Researcher: The binder covers a patch of strands and loops on a C1q domain-containing protein from Electrophorus.

The target sequence is HWKRNELRNTKAEMKTLQNESIVAFSAALVQSHEQKFGPVSASIPLVYRHVFTNVGNAYDPNTGNFRAPVRGVYQFMMHNLASASAVHPVSTLLMKNGQQVLMSYGFQVGPHFVTSSNGASLQLEAGDVVCVQLWENSTVFDSMNHHNTFSGHLLFTL

The starting design, a 76-residue minibinder, is MGKKFIVNFQLDKDGNLKRAIVAIIEGDDIKYVIFNKDSDDIDDDDVPDEVKEFIKEKFKEGKVDKDDITEVFKLN

Predicted starting complex, target first:
């Protein structure tokens, strides 16, 4: 009886640790309609509403925010697409706690679409907020083909 | 069915408040209102007084905690 209780407690502890170590999300911008975003005279938050994966529930599709549940190193990626434009780049910002960390930038004049992407591994504290903003004067375009994504996952805890 | 207002604060490289962006969401439609901290007036007919007062308070403080970088308001 004592050994059974000890085993049950250990299994519960392992399940808790496993859940804290399983953090992964991936989402696309549009849920139901194709849509162009921007241009706007300031950077604006992009809310990726169409969720492919949200294990650990650290991504909130109502705000577009990822909130780190634990201290650790996390990988993030942004992938963008828009129609080519002579004046508007295809550019997004990865934001941490309201500050820009990096930019994805694409610019091409032509009749077709332009893509851009960027990513980073970031050391985060619990409660840190990461999101994507469309850079000022930039555009992205999305459709039911899900051309624009934001994703991330925990690499390891610290 | 009401409108949802998402306030996102942007900081400069020194961590000081620079701007607040209000996303106004109704169904599939989204509209943005920009409030610059250095602006003399925080006023807009499409943004509720509760949201504008929250932004004014944060601009007066000059900083926001990471828990307040994004704030959601649901207006009935």
């Amino acid at each position: 009886h004592w050994k059974r209780n000890e085993l049950r407690n250990t299994k519960a502890e392992m399940k808790t640790l496993q859940n804290e170590s399983i953090v992964a999300f991936s989402a696309a911008l549009v849920q139901s309609h194709e849509q162009k975003f921007g241009p706007v005279s300031a950077s604006i938050p992009l809310v990726y509403r169409h969720v492919f994966t949200n294990v650990g529930n650290a991504y909130d599709p109502n705000t577009g925010n990822f909130r780190a549940p634990v201290r650790g190193v996390y990988q993030f990626m942004m992938h963008n697409l828009a129609s080519a434009s002579a004046v508007h780049p295809v550019s997004t910002l990865l934001m941490k706690n309201g500050q820009q960390v990096l930019m994805s930038y694409g610019f091409q004049v032509g009749p077709h679409f332009v893509t851009s992407s960027n990513g980073a591994s970031l050391q985060l504290e619990a409660g840190d907020v990461v999101c994507v903003q469309l850079w000022e004067n930039s555009t992205v375009f999305d459709s039911m083909n899900h051309h624009n994504t934001f994703s991330g996952h925990l690499l390891f805890t610290l | 069915m009401g409108k949802k207002f998402i306030v996102n604060f942007q900081l400069d490289k020194d961590g000081n408040l620079k701007r607040a962006i209000v996303a106004i969401i109704e169904g599939d439609d989204i509209k943005y209102v920009i409030f610059n901290k250095d602006s003399d007036d925080i006023d807009d007919d499409d943004v509720p007084d509760e949201v504008k007062e929250f932004i004014k308070e944060k601009f007066k403080e000059g900083k926001v905690d990471k828990d307040d970088i994004t704030e959601v308001f649901k207006l009935n």

What does that surface offer?

Modeller: It mixes nonpolar side chains, such as the target's I44 and P45, with polar and charged ones and exposed backbone groups. All structures and effects on binding here are computed, with no experiment behind them.

Researcher: The first candidate changes the binder by K4R + D28E. How does it fare?

Modeller: It is predicted to bind better and becomes the parent sequence, the basis for further substitutions. In the binder's first strand, R4 keeps lysine's hydrogen bond to the backbone of target N62 and now rests against that residue, despite the like charge of target R49 nearby. The longer loop residue E28 hydrogen-bonds to target H33, whereas aspartate bonded to S32. Either change could account for the gain.

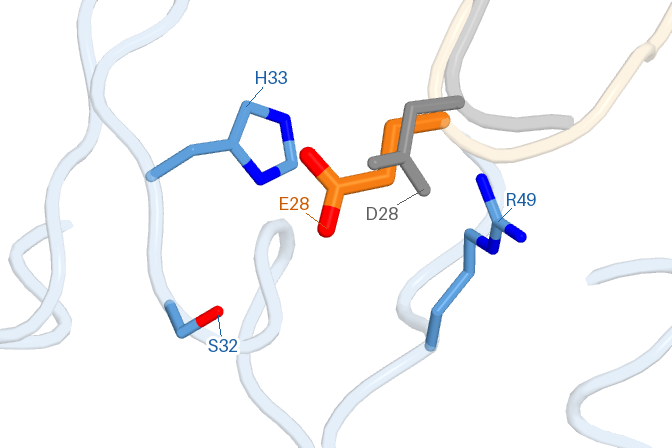
D28E beside target S32, H33 and R49, with the old side chain gray, the new one orange and target residues blue. In every panel, a dashed line is a polar contact in that particular model; the description keeps to bonds found in a majority of the models.

Researcher: What about T70V, in the fourth strand?

Modeller: Predicted affinity rises, and V70 is carried forward. Threonine hydrogen-bonded to target N65 and leaned on T63. Valine, similar in shape but without the hydroxyl, lies against both, and binder I6 now meets T63 too. Nonpolar contact seems worth more here than the lost bond.

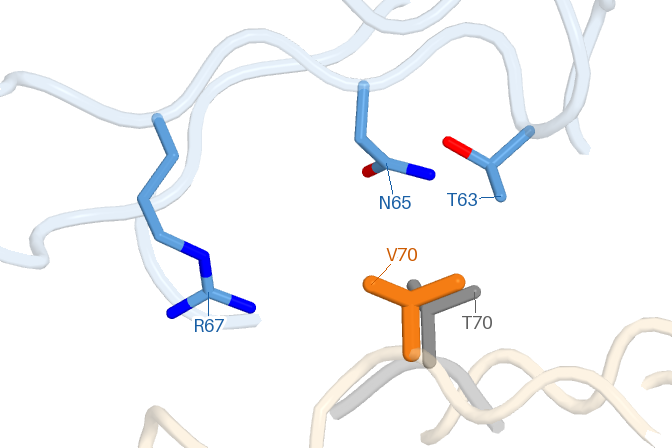
T70V with target T63, N65 and R67.

Researcher: And D12E + I21F + E28R + K66F?

Modeller: That candidate ranks far lower and is dropped. It cannot be placed reliably on the target, so its contacts are unknown. In the parent sequence, D12's backbone bonds to target Q99, I21 rests on P45, E28 bonds to S32 and H33, and K66 forms a salt bridge with D128. Added bulk or altered charge could disturb any of these.

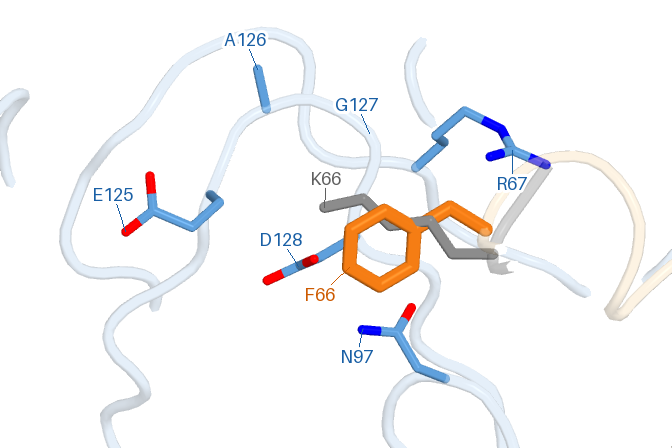
K66F, laid onto the earlier design's pose, near target R67, N97 and D128.

Researcher: How does N8F + L11Y do, in the first strand?

Modeller: It underperforms in silico by a wide margin. F8 keeps asparagine's contact with target P45 and adds T63, but Y11 has no steady partner, whereas leucine lay against target G98 and Q99 and bonded backbone to backbone with G98. Binder R4 and Q10 also lose hydrogen bonds. Despite new contacts elsewhere, the rings may be pushing this strand out of place.

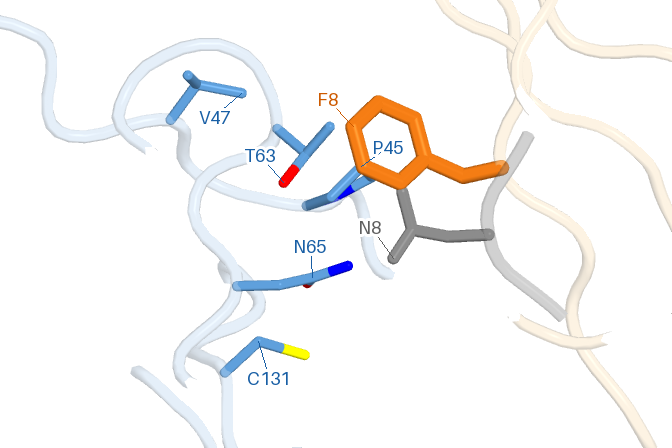
N8F among target P45, V47, T63, N65 and C131.

Researcher: What happens with G27A + D67T, both in loops?

Modeller: The ranking is essentially unchanged, so the parent sequence stays. Alanine preserves glycine's backbone hydrogen bond to target R49. Threonine gives up the salt bridge to target R67 and only grazes it, suggesting that this ion pair contributes little.

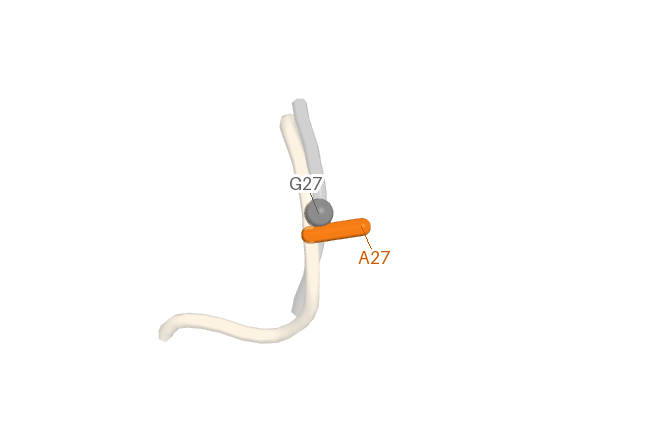
G27A, with no target residue close enough to be drawn.

Researcher: Next is Q10L + I25Q + Y32F + K66T.

Modeller: Predicted affinity falls sharply. Leucine cannot make Q10's hydrogen bonds to target Q133 and the S43 backbone. F32 still touches target I44 and P45 but lacks the hydroxyl to bond to the P45 backbone, and T66 loses the bridge to target D128. Q25 gains a bond to the target's N62 backbone as binder R4 loses its own. The lost polar contacts may explain the fall, though no one substitution can be singled out.

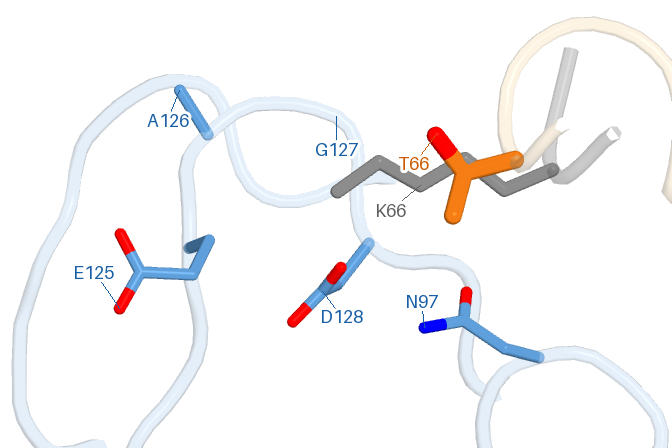
K66T beside target N97, A126, G127 and D128.

Researcher: What of R4Y + F9Y + R19D + D29N?

Modeller: It is predicted to bind much worse, and no dependable arrangement of the complex emerges. Previously, R4 bonded to target N62 and R19 lay against A42, while F9 and D29 only brushed G98 and R49. Removing both arginines makes the binder more negative, but the cause remains unclear.

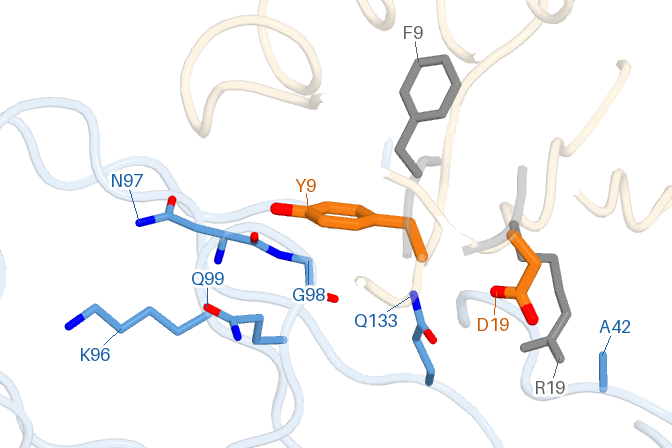
F9Y and R19D, laid onto the earlier design's pose, near target A42, G98, Q99 and Q133.

Researcher: And R4M + I6Q + Q10N + A23L, in the first two strands?

Modeller: This outperforms the parent sequence in silico and replaces it. Q6 keeps isoleucine's contact with target T63 and adds a hydrogen bond to its backbone. The shorter amide of N10 still bonds to target S43 and Q133, and L23 reaches target P45, where alanine had no steady contact. Together these apparently outweigh M4's loss of the N62 bonds and the loss of close contact between binder Y32 and P45 and between binder V70 and T63.

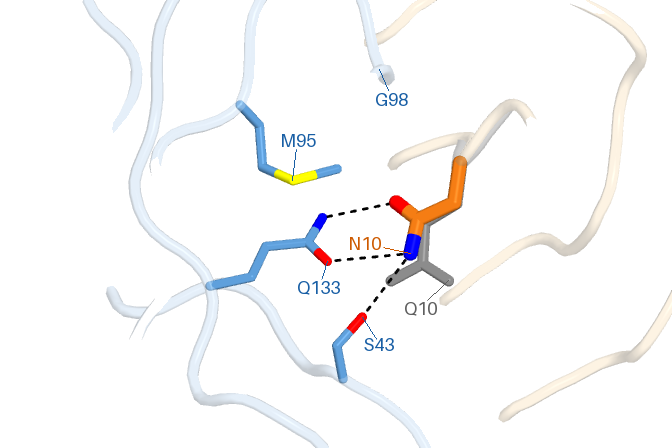
Q10N with target S43, M95, G98 and Q133.

Researcher: How about K13R + L23M + E28S + I34L?

Modeller: It ranks lower and is set aside. R13 retains the backbone bond to target Q99, and M23 touches V47 as well as P45. However, S28 loses glutamate's bonds to target S32 and H33, and L34 only skims A42, where isoleucine sat closely. Those losses may be responsible, with leucine's different branching perhaps fitting less well.

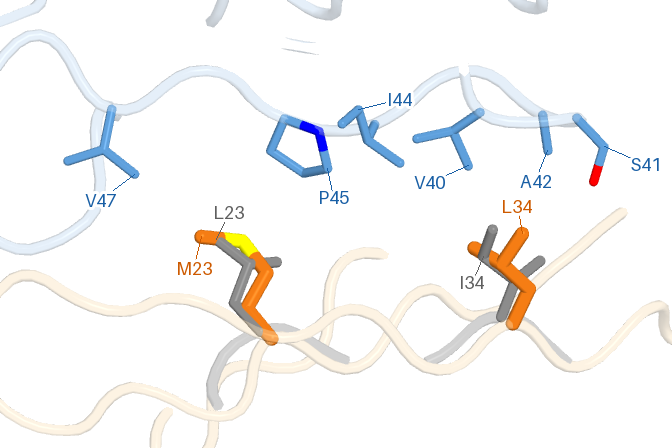
I34L and L23M along target V40, S41, A42, I44, P45 and V47.

Researcher: What does Q6Y + G27D give?

Modeller: A large drop in predicted affinity. Y6 stays against target T63 but loses glutamine's backbone hydrogen bond, while D27 keeps the bond to target R49. Isoleucine also lacked the T63 bond in earlier parent sequences, so its absence may not be the whole explanation. The ring's bulk or strain from replacing a flexible loop glycine could contribute.

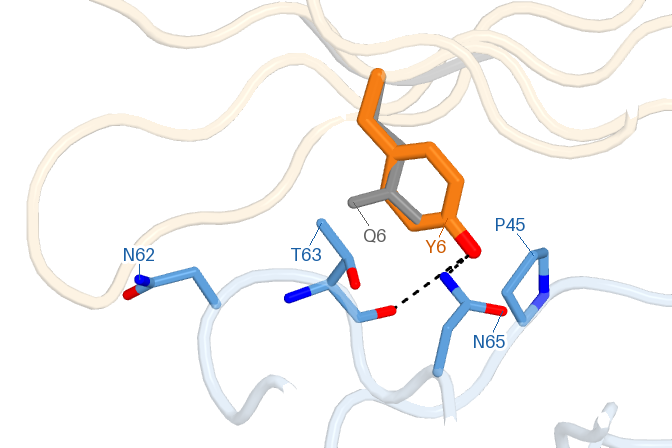
Q6Y near target P45, N62, T63 and N65.

Researcher: And K13S + I25V?

Modeller: The candidate ranks about level and is not adopted. Position 13 bonds to target Q99 through its backbone, which serine does as lysine did. Position 25 is only marginally in contact before and after. Binder E28 and I30 gain contacts with target R49, without evident benefit.

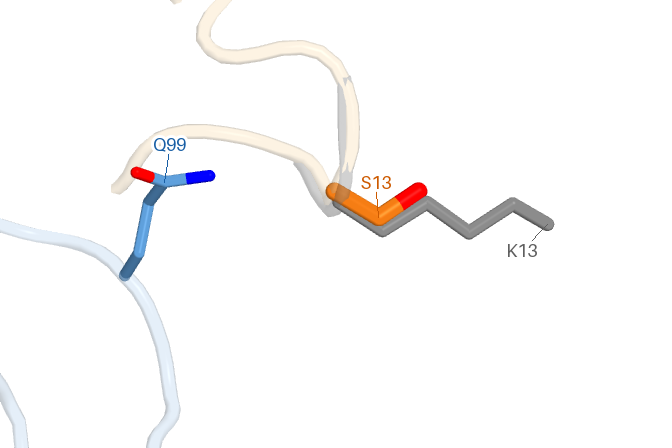
K13S beside target Q99.

Researcher: What about Q6V + I21M + L23V + K66D?

Modeller: It underperforms heavily in silico. V6 touches target T63 without the hydrogen bond, M21 and V23 both remain on P45, and binder I30 loses target V47. D66 puts a negative charge beside target D128, where lysine formed a salt bridge. Repulsion is a plausible contributor, although it is not isolated here.

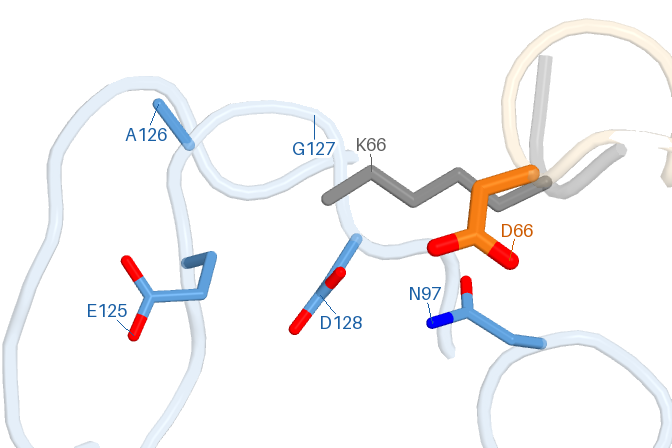
K66D with target N97, E125, A126, G127 and D128.

Researcher: How does E28D fare alone?

Modeller: Predicted binding hardly moves, and E28 stays. Aspartate keeps the bond to target S32 and trades the H33 contacts for a salt bridge with R49, which binder I30 now touches too. Either acid seems to find partners here, which hints that K4R mattered in the first candidate, though the surroundings have since changed.

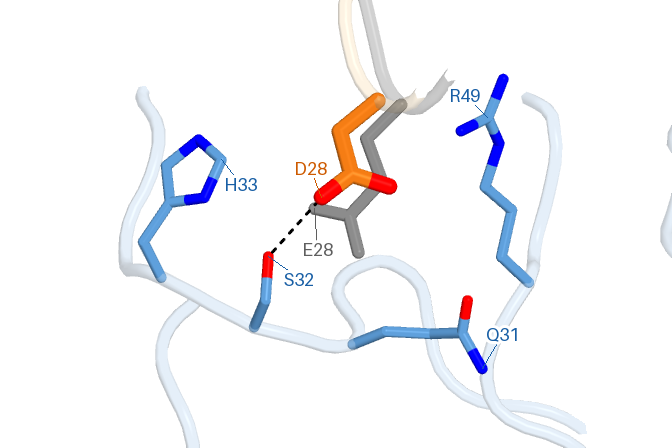
E28D among target Q31, S32, H33 and R49.

Researcher: And K66S by itself?

Modeller: It ranks about the same, leaving the parent sequence in place. Serine gives up the bridge to target D128, the bond to the A126 backbone and the contacts with N97 and G127, showing only a backbone bond to R67. Lysine's contacts therefore look dispensable, and their loss alone is unlikely to explain the earlier drops involving this position.

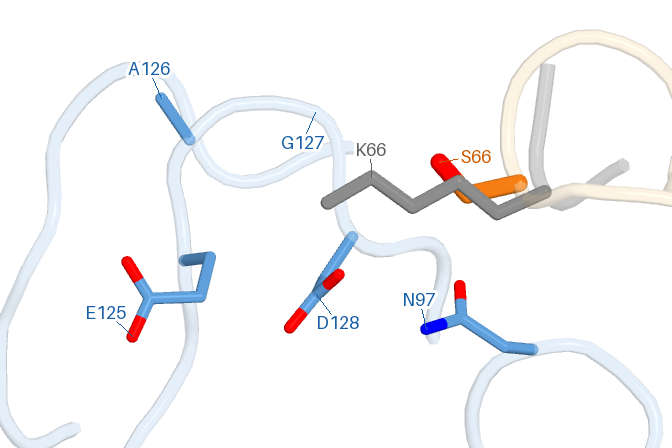
K66S near target N97, A126, G127 and D128.

Researcher: What comes of F9L + I69V?

Modeller: No appreciable change in predicted affinity, so neither is kept. Leucine, like phenylalanine, only grazes target G98. The loop residue V69 stays against target N97 and touches V129 instead of G98. Smaller nonpolar side chains appear adequate at both positions.

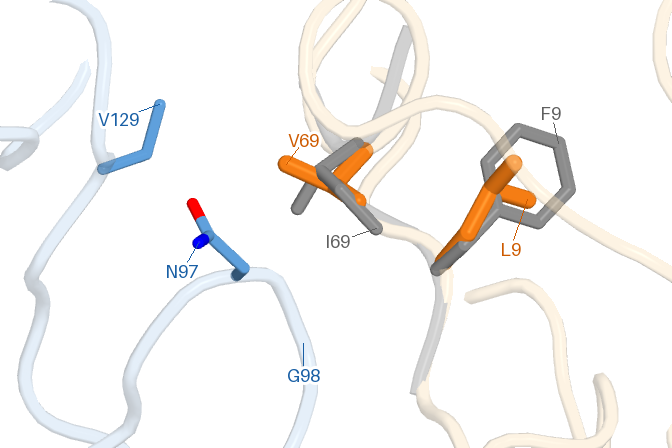
I69V and F9L with target N97, G98 and V129.

Researcher: And D12T + E28Q?

Modeller: It performs on a par with the parent sequence in silico and is not taken forward. T12 preserves the backbone bond to target Q99. Q28 loses the bonds to target S32 and H33, while binder I30 gains contact with R49. Those bonds seem expendable, which shifts suspicion for the earlier E28S candidate toward its other substitutions.

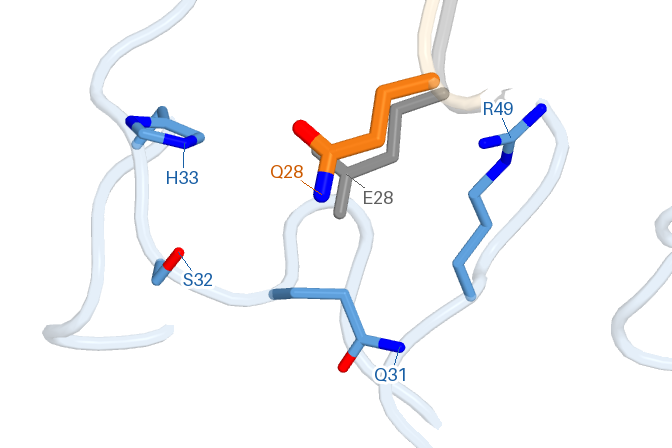
E28Q beside target Q31, S32, H33 and R49.

Researcher: What does N8F do on its own?

Modeller: It is predicted to bind far worse. The ring touches target P45, as asparagine did, but binder Q6 switches its bond from the T63 backbone to that of N62, and binder R19 and I30 lose target A42 and V47. The bulk probably displaces the neighbouring contacts, and may have done similar harm alongside L11Y.

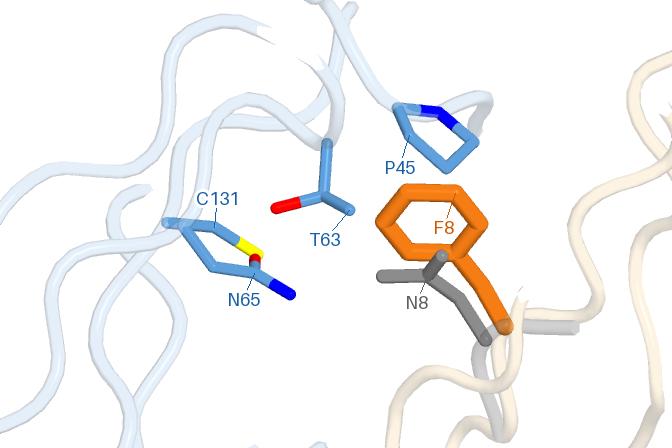
N8F with target P45, T63, N65 and C131.

Researcher: Which design comes out best overall?

Modeller: The last parent sequence, which differs from the start by K4M + I6Q + Q10N + A23L + D28E + T70V. It ranks far higher than the start and has a confidently predicted interface.

Its sequence is MGKMFQVNFNLDKDGNLKRAIVLIIEGEDIKYVIFNKDSDDIDDDDVPDEVKEFIKEKFKEGKVDKDDIVEVFKLN

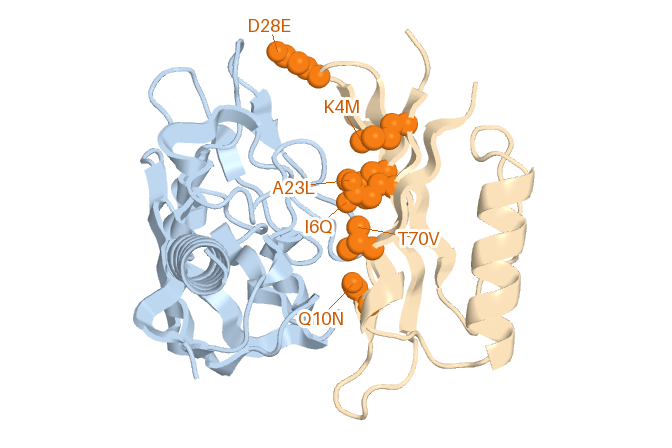
The final complex, with the target pale blue, the binder pale orange and side chains that differ from the start as orange spheres.

Researcher: So what does this target want from a binder?

Modeller: The predictions favor aliphatic side chains over the target's A42 to V47 stretch: binder I21 and L23 on P45, I30 on V47 and I34 on A42. Binder R19 also meets A42, and Y32 touches I44 and bonds to the P45 backbone. Along the first strand they favor amides, with Q6 bonding to target T63, a compact N8 against P45 and N10 bonding to S43 and Q133, although Q6, N10 and L23 arrived together. Binder L11 pairs with the backbone of target G98, and valine beats threonine at binder position 70, beside target N65.

Binder positions 12 and 13 hold target Q99 through their backbones and tolerate small polar side chains. The salt bridges from positions 66 and 67 appear optional, and position 28 accepts either acid or glutamine. The clearest thing to avoid is phenylalanine at position 8. Tyrosine at 6 or 11, leucine at 10, aspartate at 27 and an acid at 66 facing target D128 are also suspect, though each fared badly only alongside other substitutions.